The target was the cupin type-2 domain of SCO3923, an uncharacterized protein from Streptomyces coelicolor.

Target sequence: LYALDAGTTDSQKPHAQDEVYFVVSGRAAITVGMETTQVARGSVVYVPAGVAHKFHHISEDLRVLVVF

Starting minibinder: SELRIMLALTRQLKAIIQSQIAKVEAKLPNDDGEAPEPYYMFILYGLPGAEPSPFMKLFQRLSRRHQLMILRKILRMVKRKERMLERQIAEAQ

Backbone model:
Amino acid sequence: LYALDAGTTDSQKPHAQDEVYFVVSGRAAITVGMETTQVARGSVVYVPAGVAHKFHHISEDLRVLVVF
Amino acid sequence: SELRIMLALTRQLKAIIQSQIAKVEAKLPNDDGEAPEPYYMFILYGLPGAEPSPFMKLFQRLSRRHQLMILRKILRMVKRKERMLERQIAEAQ
């Protein structure tokens, strides 16, 4: 289970394989490529292989299930 | 235990994806739907009542066929994680 505390910024995690993120708790922004949006409890994010992404502006402690 | 928490969350995600597949399978095919580009990412769920994100709107414009392709791929990934966690729990006693 991936954990990022409020006020931190996640370093970029490019992968050779597709990933899915399931937000278990917390609130943050995610940027994928050039687009940014908000995520919160219940969000499901699919990121294709090789696409750069980053969680940032973490306003509530973020807990994420990572599937790959 | 952490493994059992992760398994429970994985099964919750599985149920969410299975529900989405059933919903999309009930739609009529759309000939004018978009195909995904290789770099597209999708935010498939937010909280009920929230406005759809630009990424969710992008997913919604895809053809039914492409929506199912992505969802079924995600389901395979989730089922693989479920099996891996089940094995780890069994090995740990």
């Amino acid at each position: 289970l991936y954990a990022l505390d409020a006020g931190t910024t996640d370093s970029q995690k490019p992968h050779a394989q597709d990933e899915v993120y399931f937000v278990v708790s917390g609130r943050a922004a995610i940027t994928v490529g050039m687009e940014t949006t908000q995520v919160a409890r219940g969000s499901v994010v699919y990121v294709p292989a090789g696409v750069a992404h980053k969680f940032h502006h973490i306003s509530e402690d973020l807990r994420v299930l990572v599937v790959f | 235990s952490e493994l059992r928490i992760m398994l429970a969350l994985t099964r919750q995600l599985k149920a969410i994806i299975q529900s989405q597949i059933a919903k999309v399978e009930a739609k009529l095919p759309n000939d004018d739907g978009e195909a995904p580009e290789p770099y597209y990412m999708f935010i498939l769920y937010g909280l009920p009542g929230a406005e759809p994100s630009p990424f969710m709107k992008l997913f919604q414009r895809l053809s039914r066929r492409h929506q199912l392709m992505i969802l079924r791929k995600i389901l395979r990934m989730v089922k693989r994680k479920e099996r891996m966690l089940e094995r780890q729990i069994a090995e740990a006693q």

All structures and binding outcomes described here were predicted by computation rather than measured.

## Candidate 1

The F42→Y/G46→Q/L58→R/I74→V mutations boosted predicted affinity over the starting binder and became the baseline. In binder helix 2, L58 had no stable partner, whereas R58 formed a salt bridge with target E35. Binder Y42 kept the backbone hydrogen bond to target Y46 but lost the packing against it, V74 still rested on target V20 and Y46, and Q46 only grazed the target. Binder Y39, L44 and L47 gained contacts with target V51, Y46 and R41, respectively. The new charge pair was a plausible contributor, though it was never tested alone.

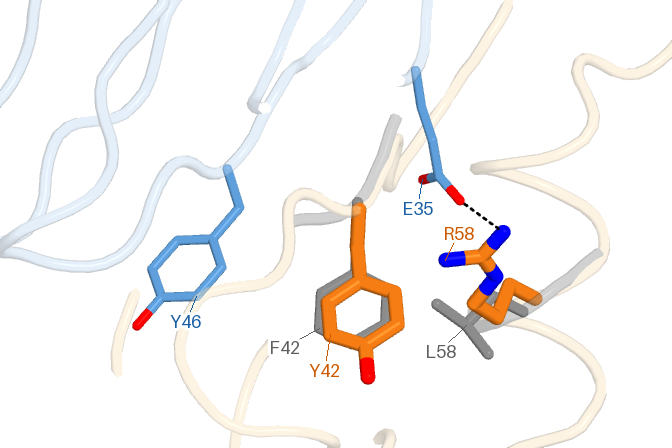
F42→Y and L58→R beside target E35 and Y46, with old side chains in gray, new ones in orange and target residues in blue. Only one of the repeated predictions is pictured each time, with dashes for its possible hydrogen bonds; only those that persist from model to model count as bonds in the text.

## Candidate 2

I43→V/F55→A was predicted to make the binder slightly more potent at binding than the baseline, and was carried forward. In helix 2, F55 had covered target E35, T36 and T37, while alanine reached only T37. Binder M41 picked up target T36, and strand position 43 stayed in light contact. Smaller side chains may have let this region settle more comfortably against the target strand.

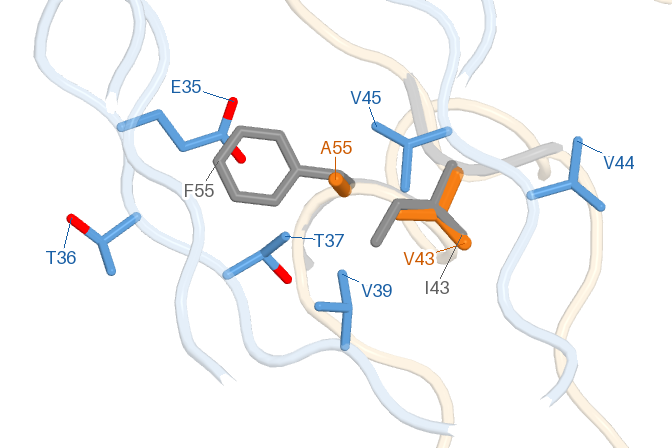
F55→A and I43→V with target E35, T36, T37, V39, V44 and V45.

## Candidate 3

A15→S/M41→P was flagged for a predicted affinity loss and set aside. Position 15 in binder helix 1 had no lasting target contact in either form. The loop residue M41 had spread across target I30, V32, E35, T36, T37 and V45, but proline kept only V32 and E35. Losing methionine's long, flexible side chain was the likelier cause, perhaps compounded by proline's constraint on the backbone.

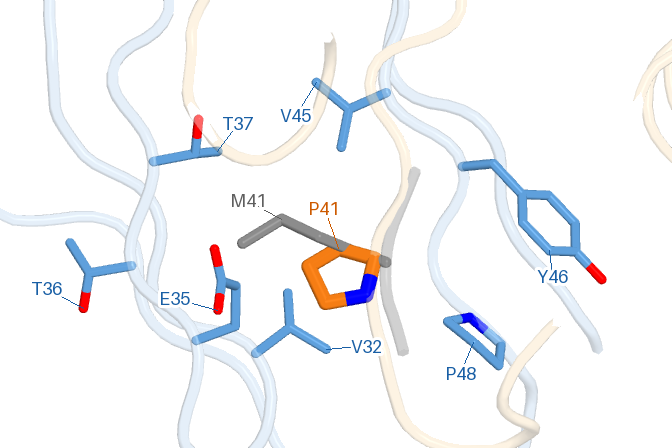
M41→P among target V32, E35, T36, T37 and V45.

## Candidate 4

T10→W/Y42→W disfavored complex formation in the prediction and was dropped. In helix 1, W10 lay against target L65 and V67, where threonine had only brushed L65. On the binder strand, W42 kept the backbone bond to target Y46 and added packing. However, binder M41, S53 and M77 lost contacts with target I30, T37 and D18, respectively, suggesting that one or both bulky rings disturbed the fit elsewhere.

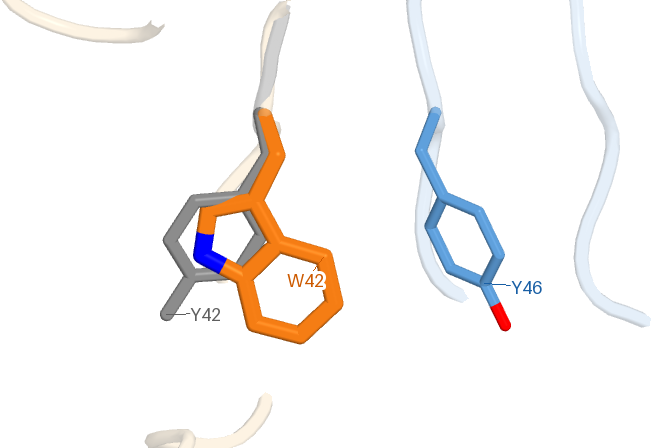
Y42→W next to target Y46.

## Candidate 5

The Y39→D/Q46→E mutations spared predicted affinity, and the baseline stood. In the binder's loops, aspartate gave up tyrosine's close contact with target V51, while E46 remained as peripheral as glutamine near target G42. Neither new negative charge found a salt-bridge partner.

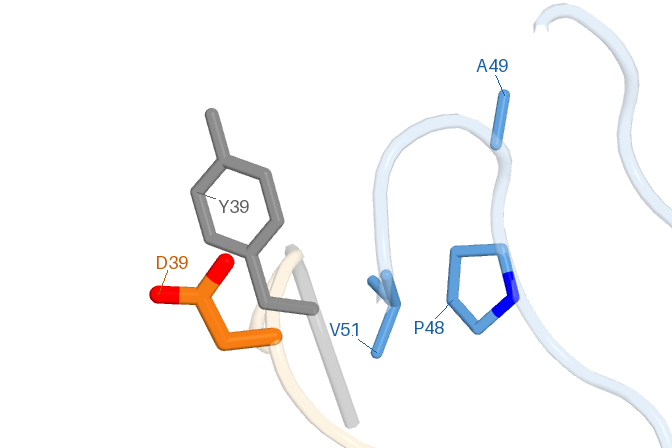
Y39→D near target P48, A49 and V51.

## Candidate 6

Y39→G left the binder, as modelled, about as potent at binding as the baseline, and was not kept. Without the ring, this loop position only skimmed target V32, P48 and V51. Since removing the whole side chain cost so little, its packing with target V51 probably contributed little.

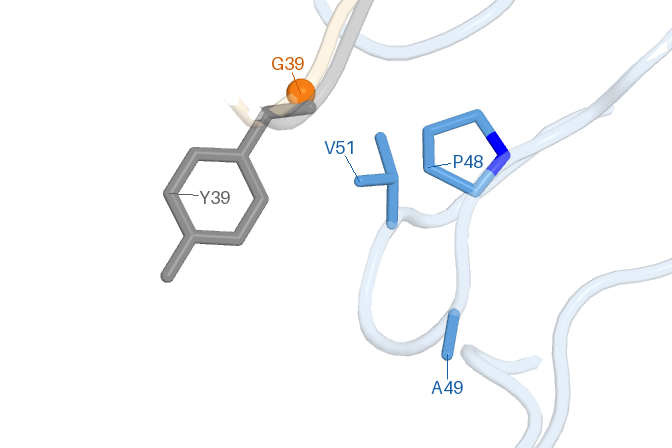
Y39→G alongside target P48, A49 and V51.

## Candidate 7

Y42→F/L47→Y was flagged as a possible no-op for computed affinity and was not adopted. F42 restored packing against target Y46 and retained the backbone bond, while loop residue Y47 met target R41 and G42 just as leucine had. This partial reversal of candidate 1 suggested that the hydroxyl of binder Y42 had not driven that gain.

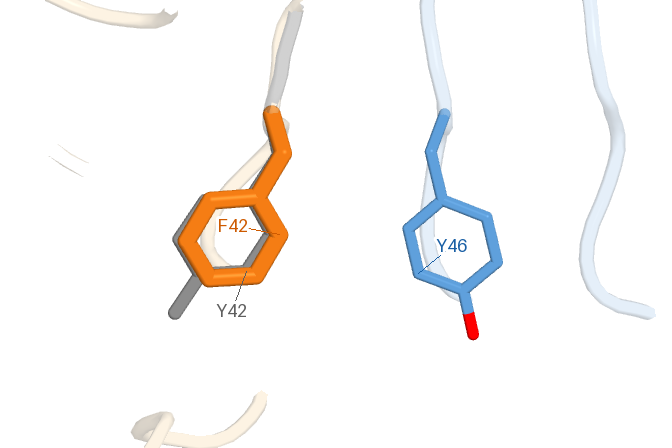
Y42→F beside target Y46.

## Candidate 8

S53→V was predicted to favor complex formation slightly and joined the baseline. The loop serine had hydrogen-bonded to target T37, whereas valine leaned against target Q38. A surface hydrogen bond competes with water, so trading it for a compact nonpolar contact may have brought a small net benefit.

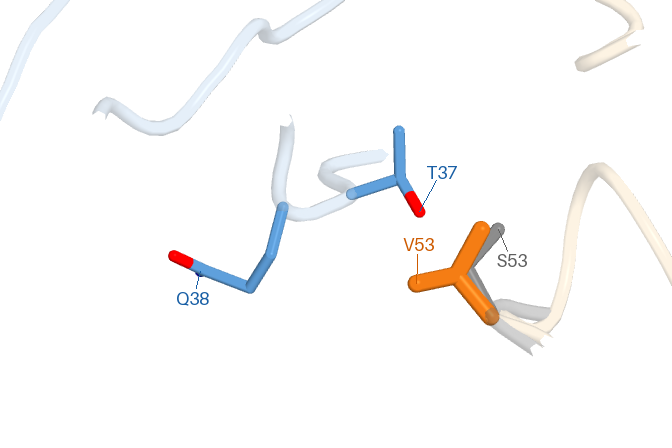
S53→V with target T37 and Q38.

## Candidate 9

The Y39→N mutation left predicted affinity about the same, so tyrosine stayed. The smaller, polar asparagine preserved the loop's contact with target V51, again implying that an aromatic ring was unnecessary here.

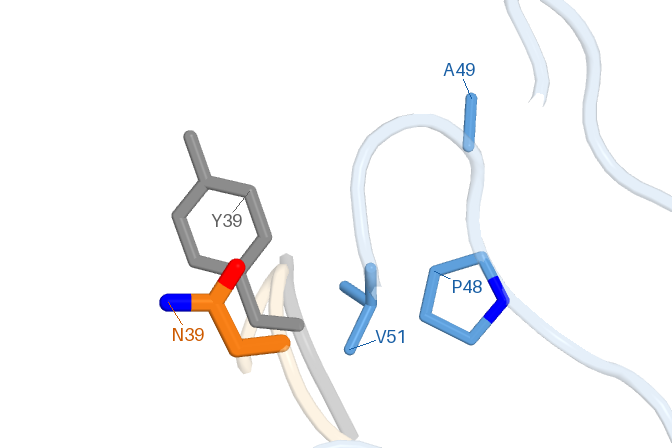
Y39→N near target P48, A49 and V51.

## Candidate 10

Y40→K/I70→M rendered the modelled binder slightly more potent at binding, and both mutations entered the baseline. In helix 3, M70 settled against target Y46, which the baseline's isoleucine had not steadily reached. Loop residue K40, like tyrosine, grazed target Y46 and P48, and it also approached target E35 without a salt bridge. Methionine's reach or lysine's charge could have helped, although I70 had made the same contact in several earlier candidates that brought no gain.

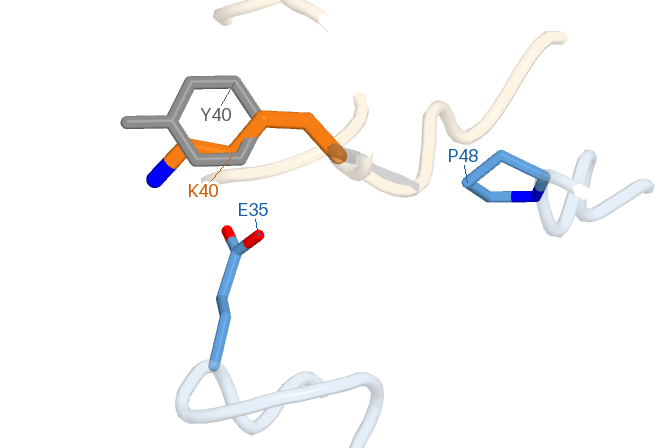
Y40→K with target E35 and P48.

## Candidate 11

M6→V/M77→F was flagged as neutral for predicted affinity and left out. Position 6 in helix 1 remained at the fringe of target L1 and L65. In helix 3, F77 kept methionine's contacts with target V20 and F68 but exchanged E19 and V67 for D18. Binder L9 and K73 gained packing while L44 lost some, so the changes may have offset one another.

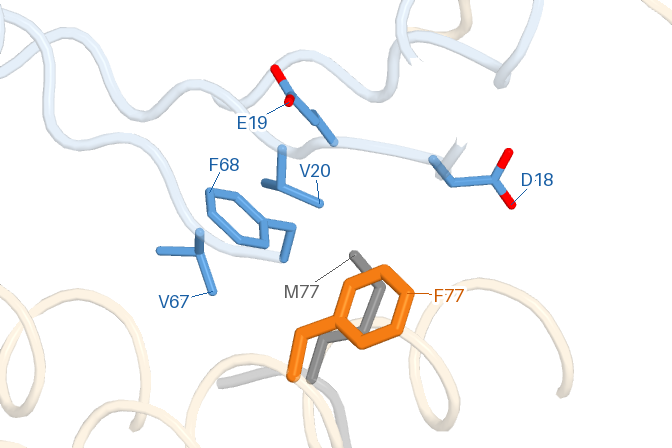
M77→F among target D18, E19, V20, V67 and F68.

## Candidate 12

Y39→N/L47→E was expected to leave complex formation unaffected, and the baseline held. Binder N39 again maintained contact with target V51. E47 stayed against target G42 but lost leucine's contact with target R41, forming no salt bridge despite the complementary charge.

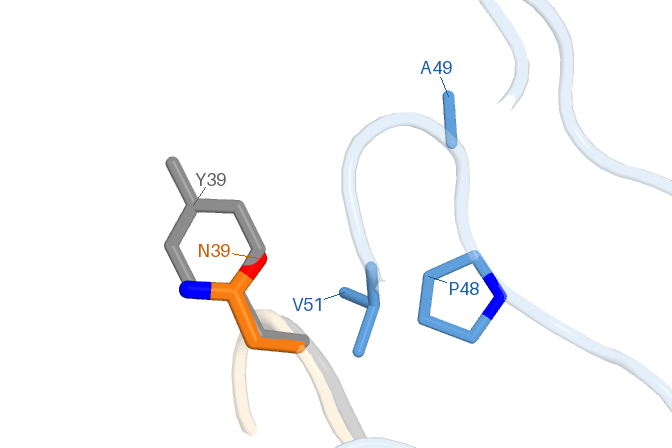
Y39→N beside target P48, A49 and V51.

## Candidate 13

The Q12→I mutation spared computed affinity and was not retained. Both side chains lay against target F22 from helix 1, while binder M41 and L44 lost packing with target T36 and V44, respectively. Extra hydrophobicity beside the target's aromatic ring brought no evident advantage.

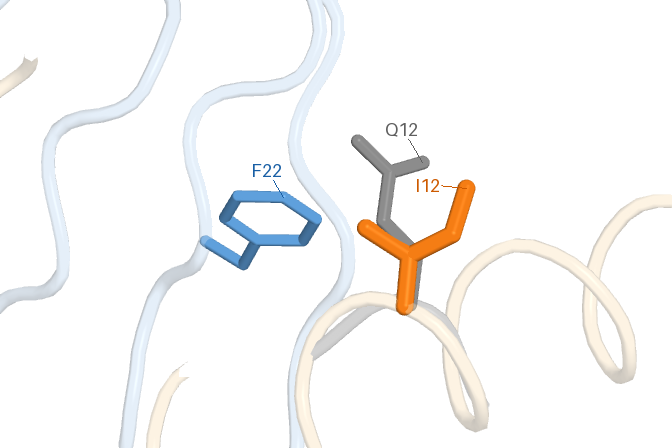
Q12→I next to target F22.

## Candidate 14

Q46→Y was predicted to make the binder slightly less potent at binding, so glutamine stayed. It had only brushed target G42, and the larger ring found no snug site among target Q38, G42 and S43. Binder M41 also lost target I30, but the local contacts did not clearly explain the decline.

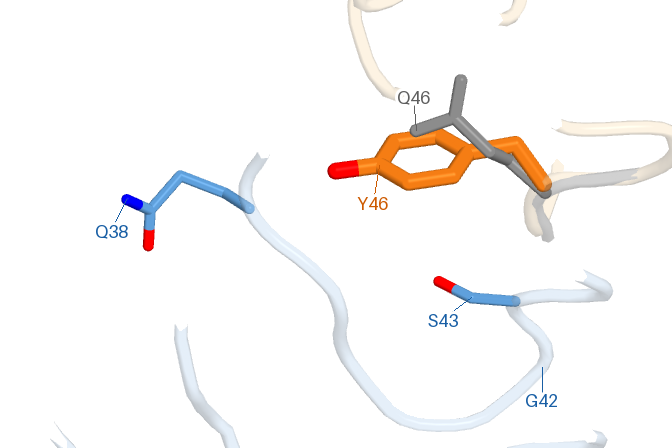
Binder Q46→Y near target Q38, G42 and S43.

## Candidate 15

L13→Y was flagged as making little difference to predicted affinity and was passed over. In helix 1, leucine had contacted target F22 and V44. Tyrosine kept F22, reached target L65 and hydrogen-bonded to the backbone of target V23. Binder Q12 and I16 lost their hold on target F22 as I17 gained one, suggesting that contacts were redistributed with no net benefit.

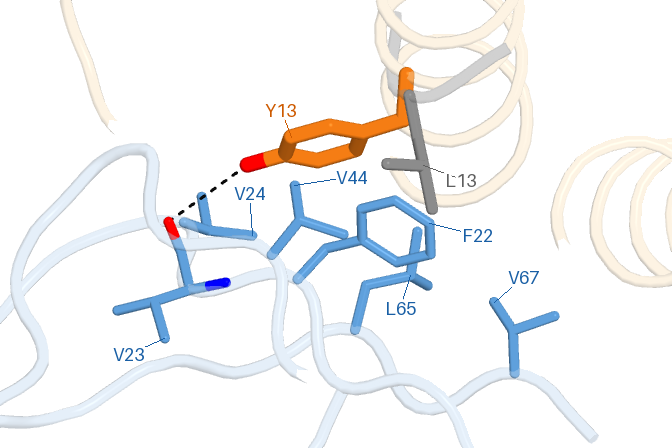
L13→Y among target F22, V23, V24, V44, L65 and V67.

## Candidate 16

Y39→P/V43→L left modelled complex formation essentially unchanged, and neither mutation was kept. Proline preserved the loop's contact with target V51, and leucine on the binder strand met target V45 as valine had. The larger aliphatic side chain appeared to fit without gaining a new partner.

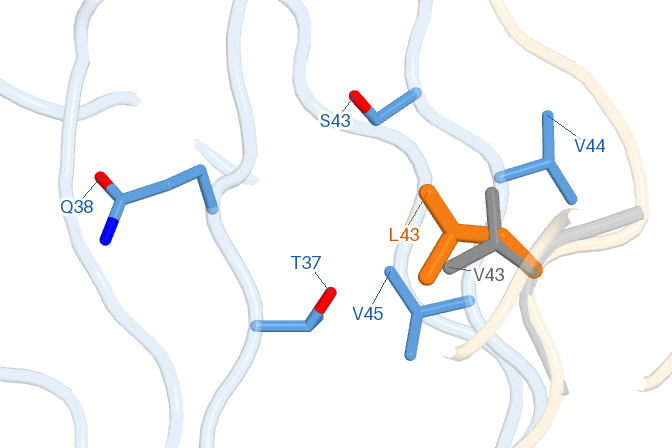
Binder V43→L with target T37, Q38, S43, V44 and V45.

## Candidate 17

The Y39→G/V53→T mutations spared predicted affinity, leaving the baseline in place. Glycine again loosened the contact with target V51. T53 traded valine's packing against target Q38 for a hydrogen bond to target T37, the partner serine had used. Because threonine kept pace with valine while serine had trailed slightly, their shared branched shape may have mattered more than polarity.

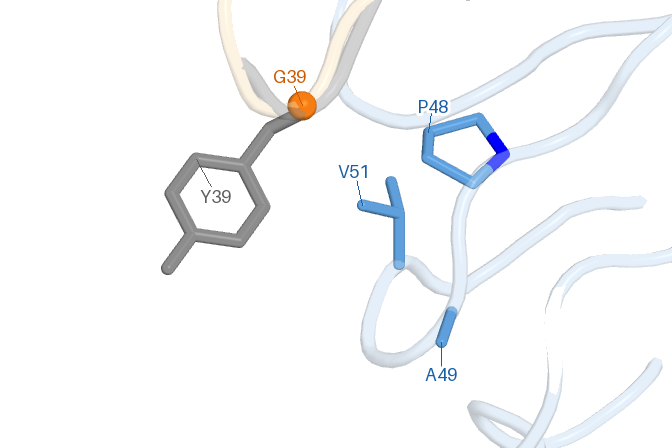
Y39→G near target P48, A49 and V51.

## The overall best design

Candidate 10 was the overall best, with a confidently modelled interface and far better predicted binding than the start. It carried Y40→K/F42→Y/I43→V/G46→Q/S53→V/F55→A/L58→R/I70→M/I74→V.

Final sequence: SELRIMLALTRQLKAIIQSQIAKVEAKLPNDDGEAPEPYKMYVLYQLPGAEPVPAMKRFQRLSRRHQLMMLRKVLRMVKRKERMLERQIAEAQ

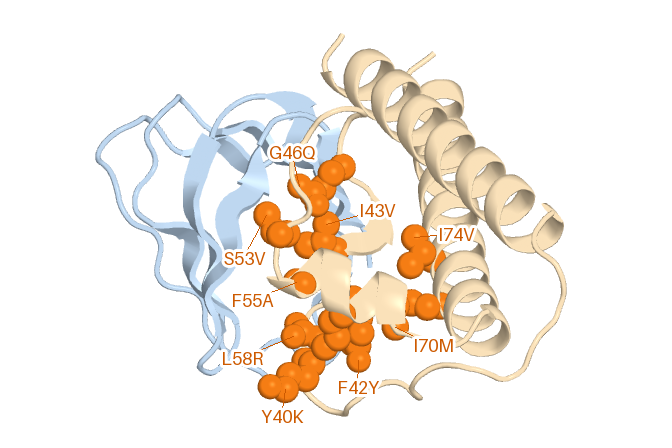
The whole final complex, with the target in pale blue, the binder in pale orange and side chains that differ from the start as orange spheres.

## What the predictions favored

The favored interface centred on a binder strand, with Y42, L44 and Y45 forming backbone hydrogen bonds to target Y46 and V44. Binder L9, Q12, L13 and I16 covered the hydrophobic patch of target F22, V24 and V44. In helix 3, nonpolar M70, V74 and M77 covered target Y46, V20 and V67, while K73 paired with target D18 and K81 bonded to the backbone of target V66. Several of these positions were never varied, so their importance was inferred from structure alone.

Along target I30 to Q38, the predictions favored a long, flexible side chain at binder position 41, a small branched one at 53, a small one at 55 and a positive charge at 58. Of these, only position 53 was tested alone. Binder position 39 accepted every replacement tried, 42 accepted phenylalanine or tyrosine, and 43 accepted valine or leucine.

The predictions argued against tyrosine at binder position 46, paired tryptophans at 10 and 42, and probably proline at 41. Each of those candidates also eroded the contacts of binder M41, making that patch worth checking whenever bulk is added elsewhere.